Scientist: The starting design is a 65-residue minibinder against a stress-response A/B barrel domain-containing protein.

The target sequence is: MKKLLLFTLILLSTYTVNAQQEKHKPVLRHVVMFGWKEGTDAAYINKVVTALSDLKHKIPTIKSFEWGTNNSPENLNNGLTHCFILTFSSESDRDAYLIHPDHKAFVALLNPAPEKVTVFDYWANK

The starting binder is: QLSPAEQRQVMIEELQRMLVILDQMVAELLEEERQGGDKEAIRQEEEPVQQMVTAAQMEIIYLRQ

Predicted starting complex, target first:
């Protein structure tokens, strides 16, 4: 009797934890912005954008990917022109991405390096 | 006597060897977390190692230019 009750209590707690995490767990945003030296080849920039976009098909911890170029009229972008936002379920999923062989291959493509690199990670608040 | 380009290449290779070790350290910490280790303690140990990974990657990029 008590062993059966303990077993059912353990099963119930695992179910409730999983359901709660799926409904309410925030996502981790990994935001990367690049600025390029004036005169940087547009074909090279496109190669970088394409390679980073392709990582979402190679690295399963990436939940979503979006990117764009600055169009703000405020002139407060500080030379950063390209923004990439990757979404992860956890810090460990993001950290596994950072050491993933395909991520390292992408980093190796950055020749010449972007003139400016800014990285900003946050738990999404709603 | 090594040329500047050869010196840069030697430094790149040393950084690449360091990255192998640092990546293994991160991977082991991530596995400990998967196995139910203390997430906060593991993250605190991992952060400086991840910073070294990033610094080594950026230095390799810099040396190749």
């Amino acid at each position: 009797m008590k062993k059966l009750l303990l077993f059912t209590l353990i099963l119930l707690s695992t179910y409730t934890v999983n359901a709660q995490q799926e409904k309410h767990k925030p996502v981790l945003r990994h935001v990367v912005m690049f600025g390029w030296k004036e005169g940087t080849d547009a074909a090279y920039i496109n190669k970088v954008v394409t390679a980073l976009s392709d990582l979402k098909h190679k690295i399963p911890t990436i939940k979503s990917f979006e990117w764009g170029t600055n169009n703000s009229p405020e002139n407060l972008n500080n030379g950063l022109t390209h923004c990439f936002i990757l979404t992860f379920s956890s810090e460990s999923d993001r950290d596994a991405y950072l050491i993933h062989p395909d991520h390292k291959a992408f980093v190796a493509l950055l020749n010449p390096a972007p003139e400016k690199v800014t990285v900003f990670d946050y738990w999404a608040n709603k | 006597q090594l040329s500047p380009a050869e010196q840069r290449q030697v430094m790149i290779e040393e950084l690449q060897r360091m990255l192998v070790i640092l990546d293994q350290m991160v991977a082991e910490l991530l596995e400990e977390e998967r196995q139910g280790g203390d997430k906060e303690a593991i993250r605190q140990e991992e952060e400086p190692v991840q910073q070294m990974v990033t610094a080594a990657q950026m230095e390799i990029i810099y040396l190749r230019q």

How does it sit on the target?

Colleague: Every structure and outcome here is computed, and none is measured. The binder uses two helices. On the first, D23 and V26 lie against target I99, D23 forms a salt bridge with target K104, and L30 covers target S92, D95 and A96. On the second, R43 pairs with target E91, E46 sits against the similarly charged target D95, Q50 meets target L98, and I61 rests on target V107, L110 and A113. The binder's last residue, Q65, touches P112 and A113 in a target loop.

Scientist: For the first round, would L30A make the binder better?

Colleague: Probably not; it is predicted to be far worse. The leucine spans S92, D95 and A96 on a target helix, and with alanine the binder cannot be placed reliably. A lone methyl group is presumably too short to cover that patch.

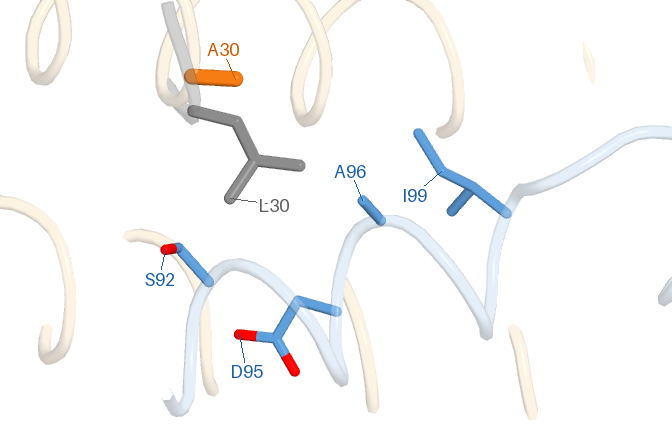
L30A is overlaid on the parent's pose, with the old side chain gray, the new one orange, and target S92, D95, A96 and I99 blue. Each close-up shows one of several predicted models, with close polar atoms joined by dashes; the text goes by what most predictions agree on, which may be fewer bonds.

Scientist: Is D23M predicted to improve on the parent sequence, our best so far?

Colleague: No, it is a large step backward. Aspartate touches target I99 and pairs with K104, whereas the methionine variant has no dependable pose. Losing the charge pair may contribute, but there are no trustworthy new contacts to examine.

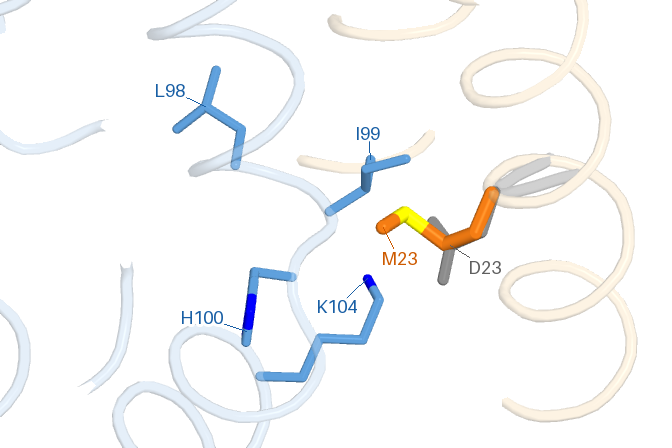
D23M is overlaid on the parent's pose beside target L98, I99, H100 and K104.

Scientist: What is your verdict on E46R?

Colleague: Favourable; predicted binding goes up. Glutamate puts one negative charge against another at target D95, while arginine keeps the contact and forms a salt bridge. Turning repulsion into attraction likely explains the gain, even though binder E47 now comes near the acidic target E91. E46R joins the parent sequence.

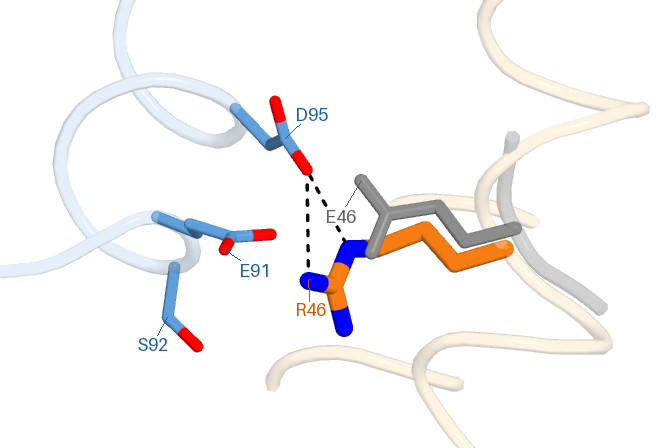
E46R is shown with target E91, S92 and D95.

Scientist: Is Q57D worse at binding than that new parent?

Colleague: No, it is predicted to be better. Glutamine, on the second helix, only grazes target L98, K104 and V107. Aspartate makes a salt bridge with K104, which seems to benefit from a second acidic partner alongside binder D23. This edit carries forward too.

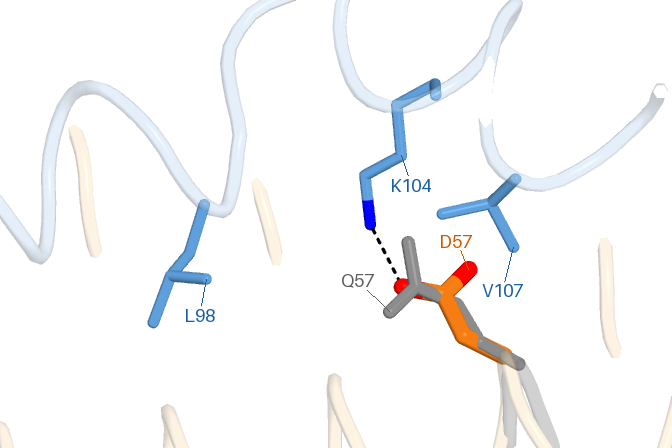
Q57D is shown with target L98, K104 and V107.

Scientist: Would Q50I tighten or loosen the grip?

Colleague: Tighten it, by prediction. Glutamine rests on target L98, while isoleucine reaches both L98 and D95. A branched hydrocarbon is plausibly a better neighbour for leucine than a polar amide is. Binder R43 also gains packing against target E91, and binder D57 against target V107. The parent sequence takes on Q50I.

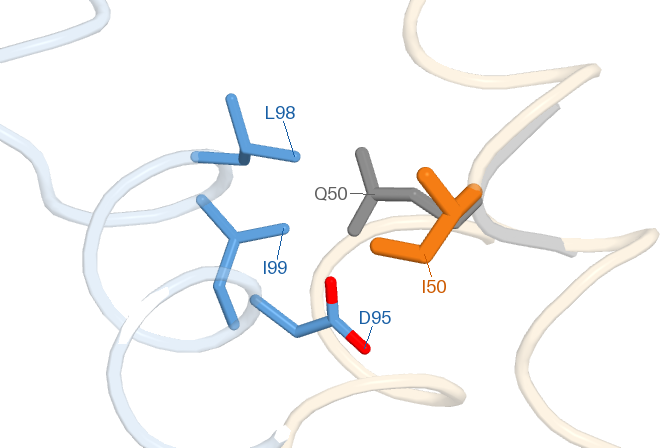
Q50I appears beside target D95, L98 and I99.

Scientist: Where does V53I stand relative to the parent sequence?

Colleague: About level in predicted binding. Either side chain at this second-helix position only brushes target I99 and K104, so the extra carbon appears to add little. Binder I50 loses its contact with target L98, and binder Y62 its contact with target A113, without an evident cost. V53 stays.

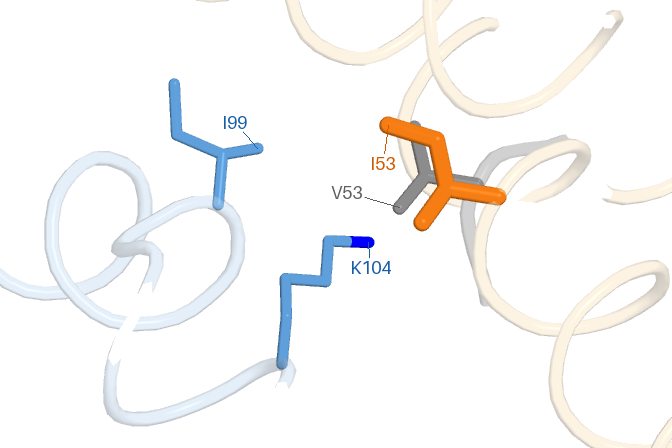
V53I appears beside target I99 and K104.

Scientist: Would L19V, on the first helix, make the binder better?

Colleague: Probably not; predicted binding looks unchanged. Leucine hardly reaches target K104, and the same goes for valine, so there seems little to lose by shortening it. Binder I50 slips off target L98 and binder D57 off target V107, again with no clear penalty. The parent keeps L19.

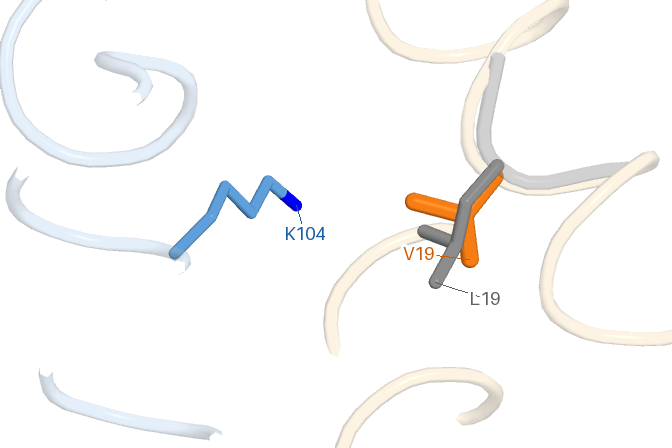
L19V is shown near target K104.

Scientist: Is I61V expected to be an improvement?

Colleague: Yes, an improvement, and it enters the parent sequence. Valine touches the same target residues as isoleucine: V107, L110 and A113, where a helix gives way to a loop. Binder D57 meanwhile shifts its packing from target V107 to K104. The smaller side chain may let the helix settle more comfortably, though the contacts at 61 do not themselves explain the gain.

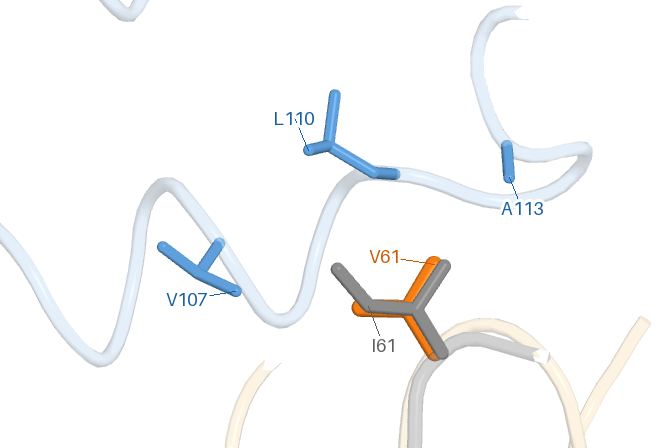
I61V is shown among target V107, L110 and A113.

Scientist: Is L19W worse at binding than the parent sequence?

Colleague: Yes, far worse in the prediction. Tryptophan presses against target K104, which leucine only skims. My inference is that the big ring crowds a lysine already paired with binder D23 and D57. More contact need not mean a better fit, and L19 stays.

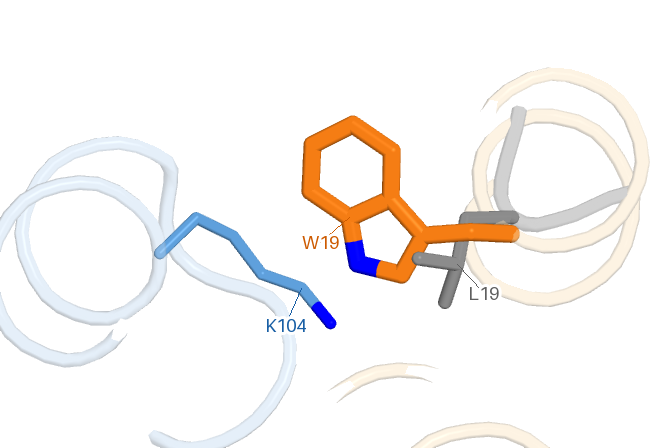
L19W is drawn with target K104.

Scientist: Would R46H tighten or loosen the grip?

Colleague: It is predicted to loosen it greatly. Arginine lies along target S92 and D95 and forms a salt bridge with D95. Histidine still touches D95 and hydrogen bonds to it, but loses the bridge and the S92 contact. Being shorter and mostly neutral, it probably cannot do arginine's job.

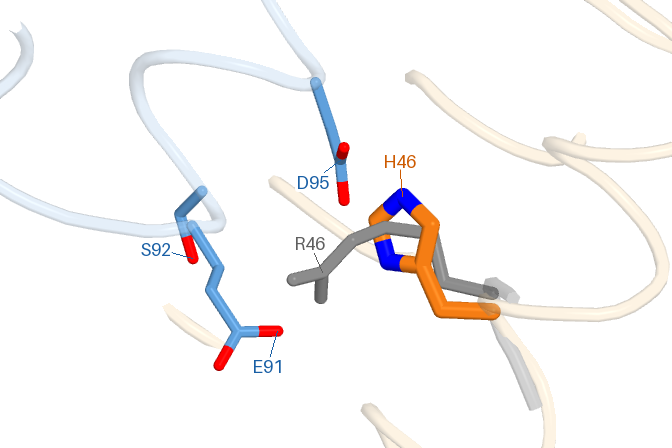
R46H is drawn with target E91, S92 and D95.

Scientist: Where does V61Y stand against the parent sequence?

Colleague: Far behind in predicted binding. Of valine's three target partners, tyrosine keeps A113 and gives up V107 and L110. Binder D57 also stops packing against target K104, while target A113 loses its contact with binder Y62 and its backbone hydrogen bond with binder Q65. The ring seems too bulky here and may displace this end of the helix.

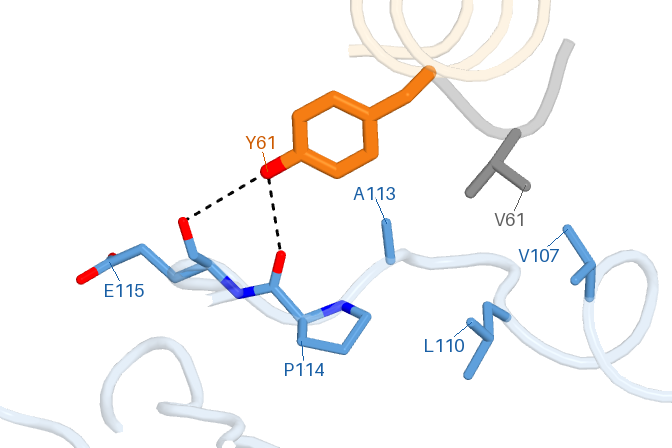
V61Y is shown with target V107, L110, A113, P114 and E115.

Scientist: Would D57R make the binder better?

Colleague: Probably not; the prediction is much worse. Arginine still lies against target K104 and adds a hydrogen bond to the backbone of target L98, but aspartate's salt bridge is gone. Putting a positive charge beside the lysine likely costs far more than the new bond returns.

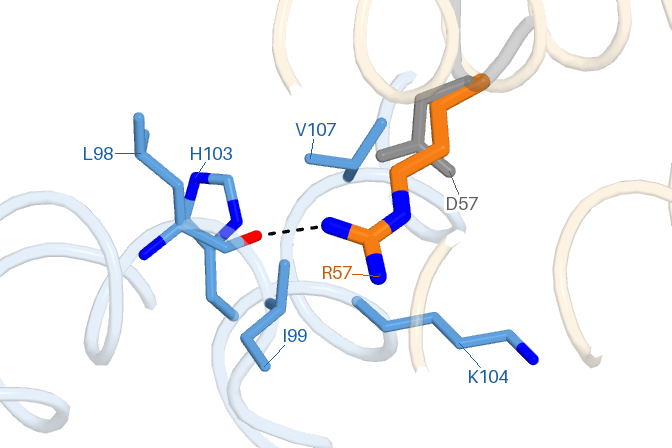
D57R is shown with target L98, I99, H103, K104 and V107.

Scientist: Is R46N predicted to improve on the parent sequence?

Colleague: No, it is a step backward. Asparagine hydrogen bonds to target D95, but lacks arginine's salt bridge and its packing against S92 and D95. As with histidine, a hydrogen bond seems a poor substitute for charge and reach. Binder R43 gains a salt bridge with target E91, which may soften the loss. R46 stays.

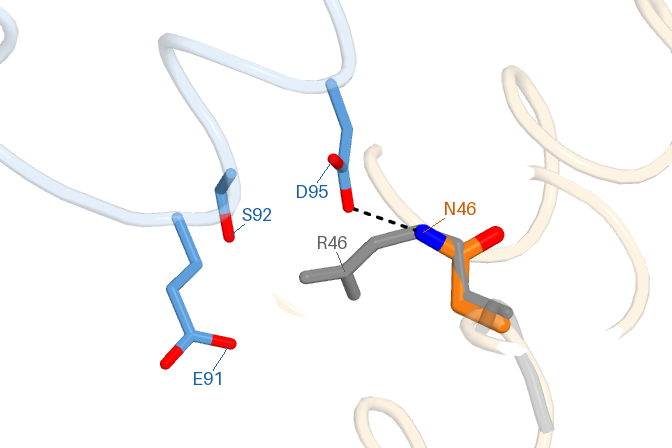
R46N appears beside target E91, S92 and D95.

Scientist: What verdict does I50Y get in this round?

Colleague: Strongly unfavourable; computed binding drops a long way. Tyrosine touches target D95 and L98 just as isoleucine does, although binder R43 loses its packing against target E91. Those contacts do not account well for so large a drop. Possibly the ring is too big for the space between the helices.

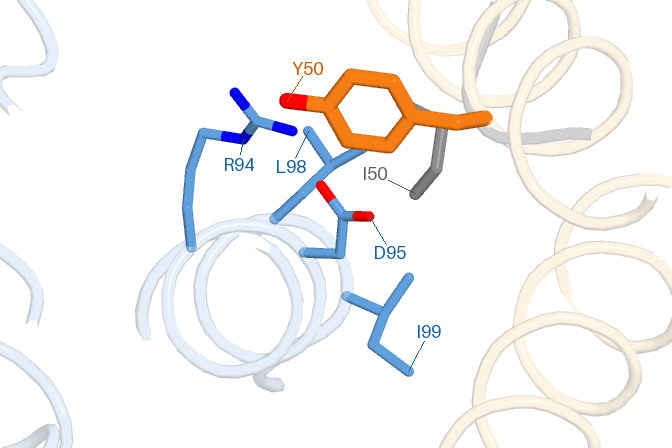
I50Y appears beside target R94, D95, L98 and I99.

Scientist: Is D23E worse at binding than the parent sequence?

Colleague: Yes, it is predicted to be worse. Glutamate keeps the contact with target I99 and the salt bridge with K104, and even adds packing against K104, so the contacts offer no clear cause. The longer, more flexible side chain may hold its charge in a less favourable way.

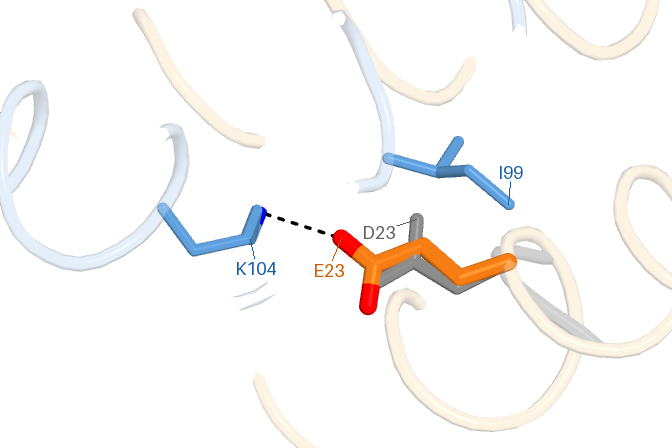
D23E is drawn with target I99 and K104.

Scientist: Would D23F tighten or loosen the grip?

Colleague: Loosen it, as modelled. Phenylalanine lies against target I99 and K104 but cannot form aspartate's salt bridge, and binder D57 moves its packing from target K104 to V107. Taken with methionine and glutamate, this suggests that position 23 needs both a negative charge and a short side chain.

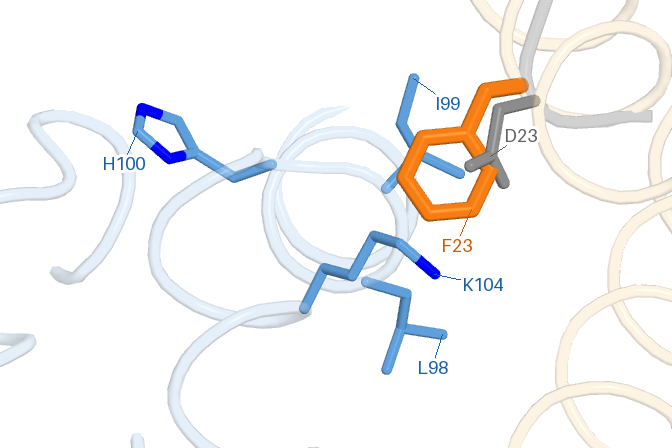
D23F is drawn with target L98, I99, H100 and K104.

Scientist: Which design ranks highest overall?

Colleague: The one carrying E46R, Q50I, Q57D and I61V. It is predicted to bind far better than the starting design, with a confidently modelled interface.

Its sequence is: QLSPAEQRQVMIEELQRMLVILDQMVAELLEEERQGGDKEAIRQEREPVIQMVTAADMEIVYLRQ

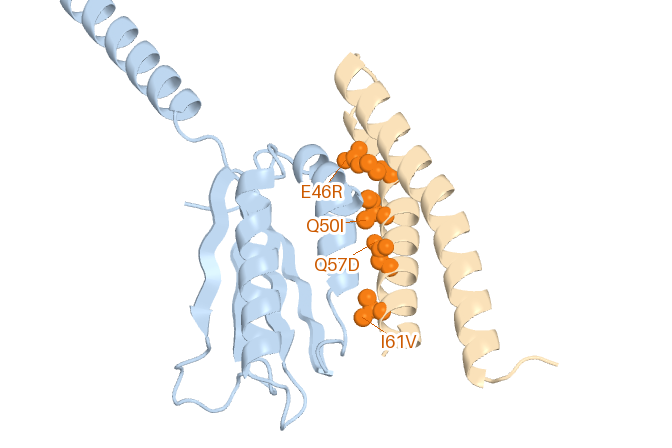
The whole final complex shows the target in pale blue, the binder in pale orange, and the side chains that differ from the start as orange spheres.

Scientist: So what does this target want from a binder?

Colleague: The predictions favour matched charges at two places. Target D95 is best met by arginine at binder position 46, and target K104 by aspartates at binder positions 23 and 57.

Around those pairs, they favour aliphatic side chains of the right size: binder L30 over target S92, D95 and A96, binder I50 against target D95 and L98, and binder V61 among target V107, L110 and A113. Binder V26 on target I99, binder R43 on target E91, and binder Y62 and Q65 on target A113 complete the interface, though no round tests them directly.

The predictions argue against putting like charges beside target D95 or K104, trading a salt bridge for a hydrogen bond, lengthening the binder's acid at 23, or cutting its L30 down to alanine. Small aliphatic swaps at the binder's peripheral positions 19 and 53 make little difference, but large aromatic rings at 19, 50 or 61 are expected to weaken binding sharply.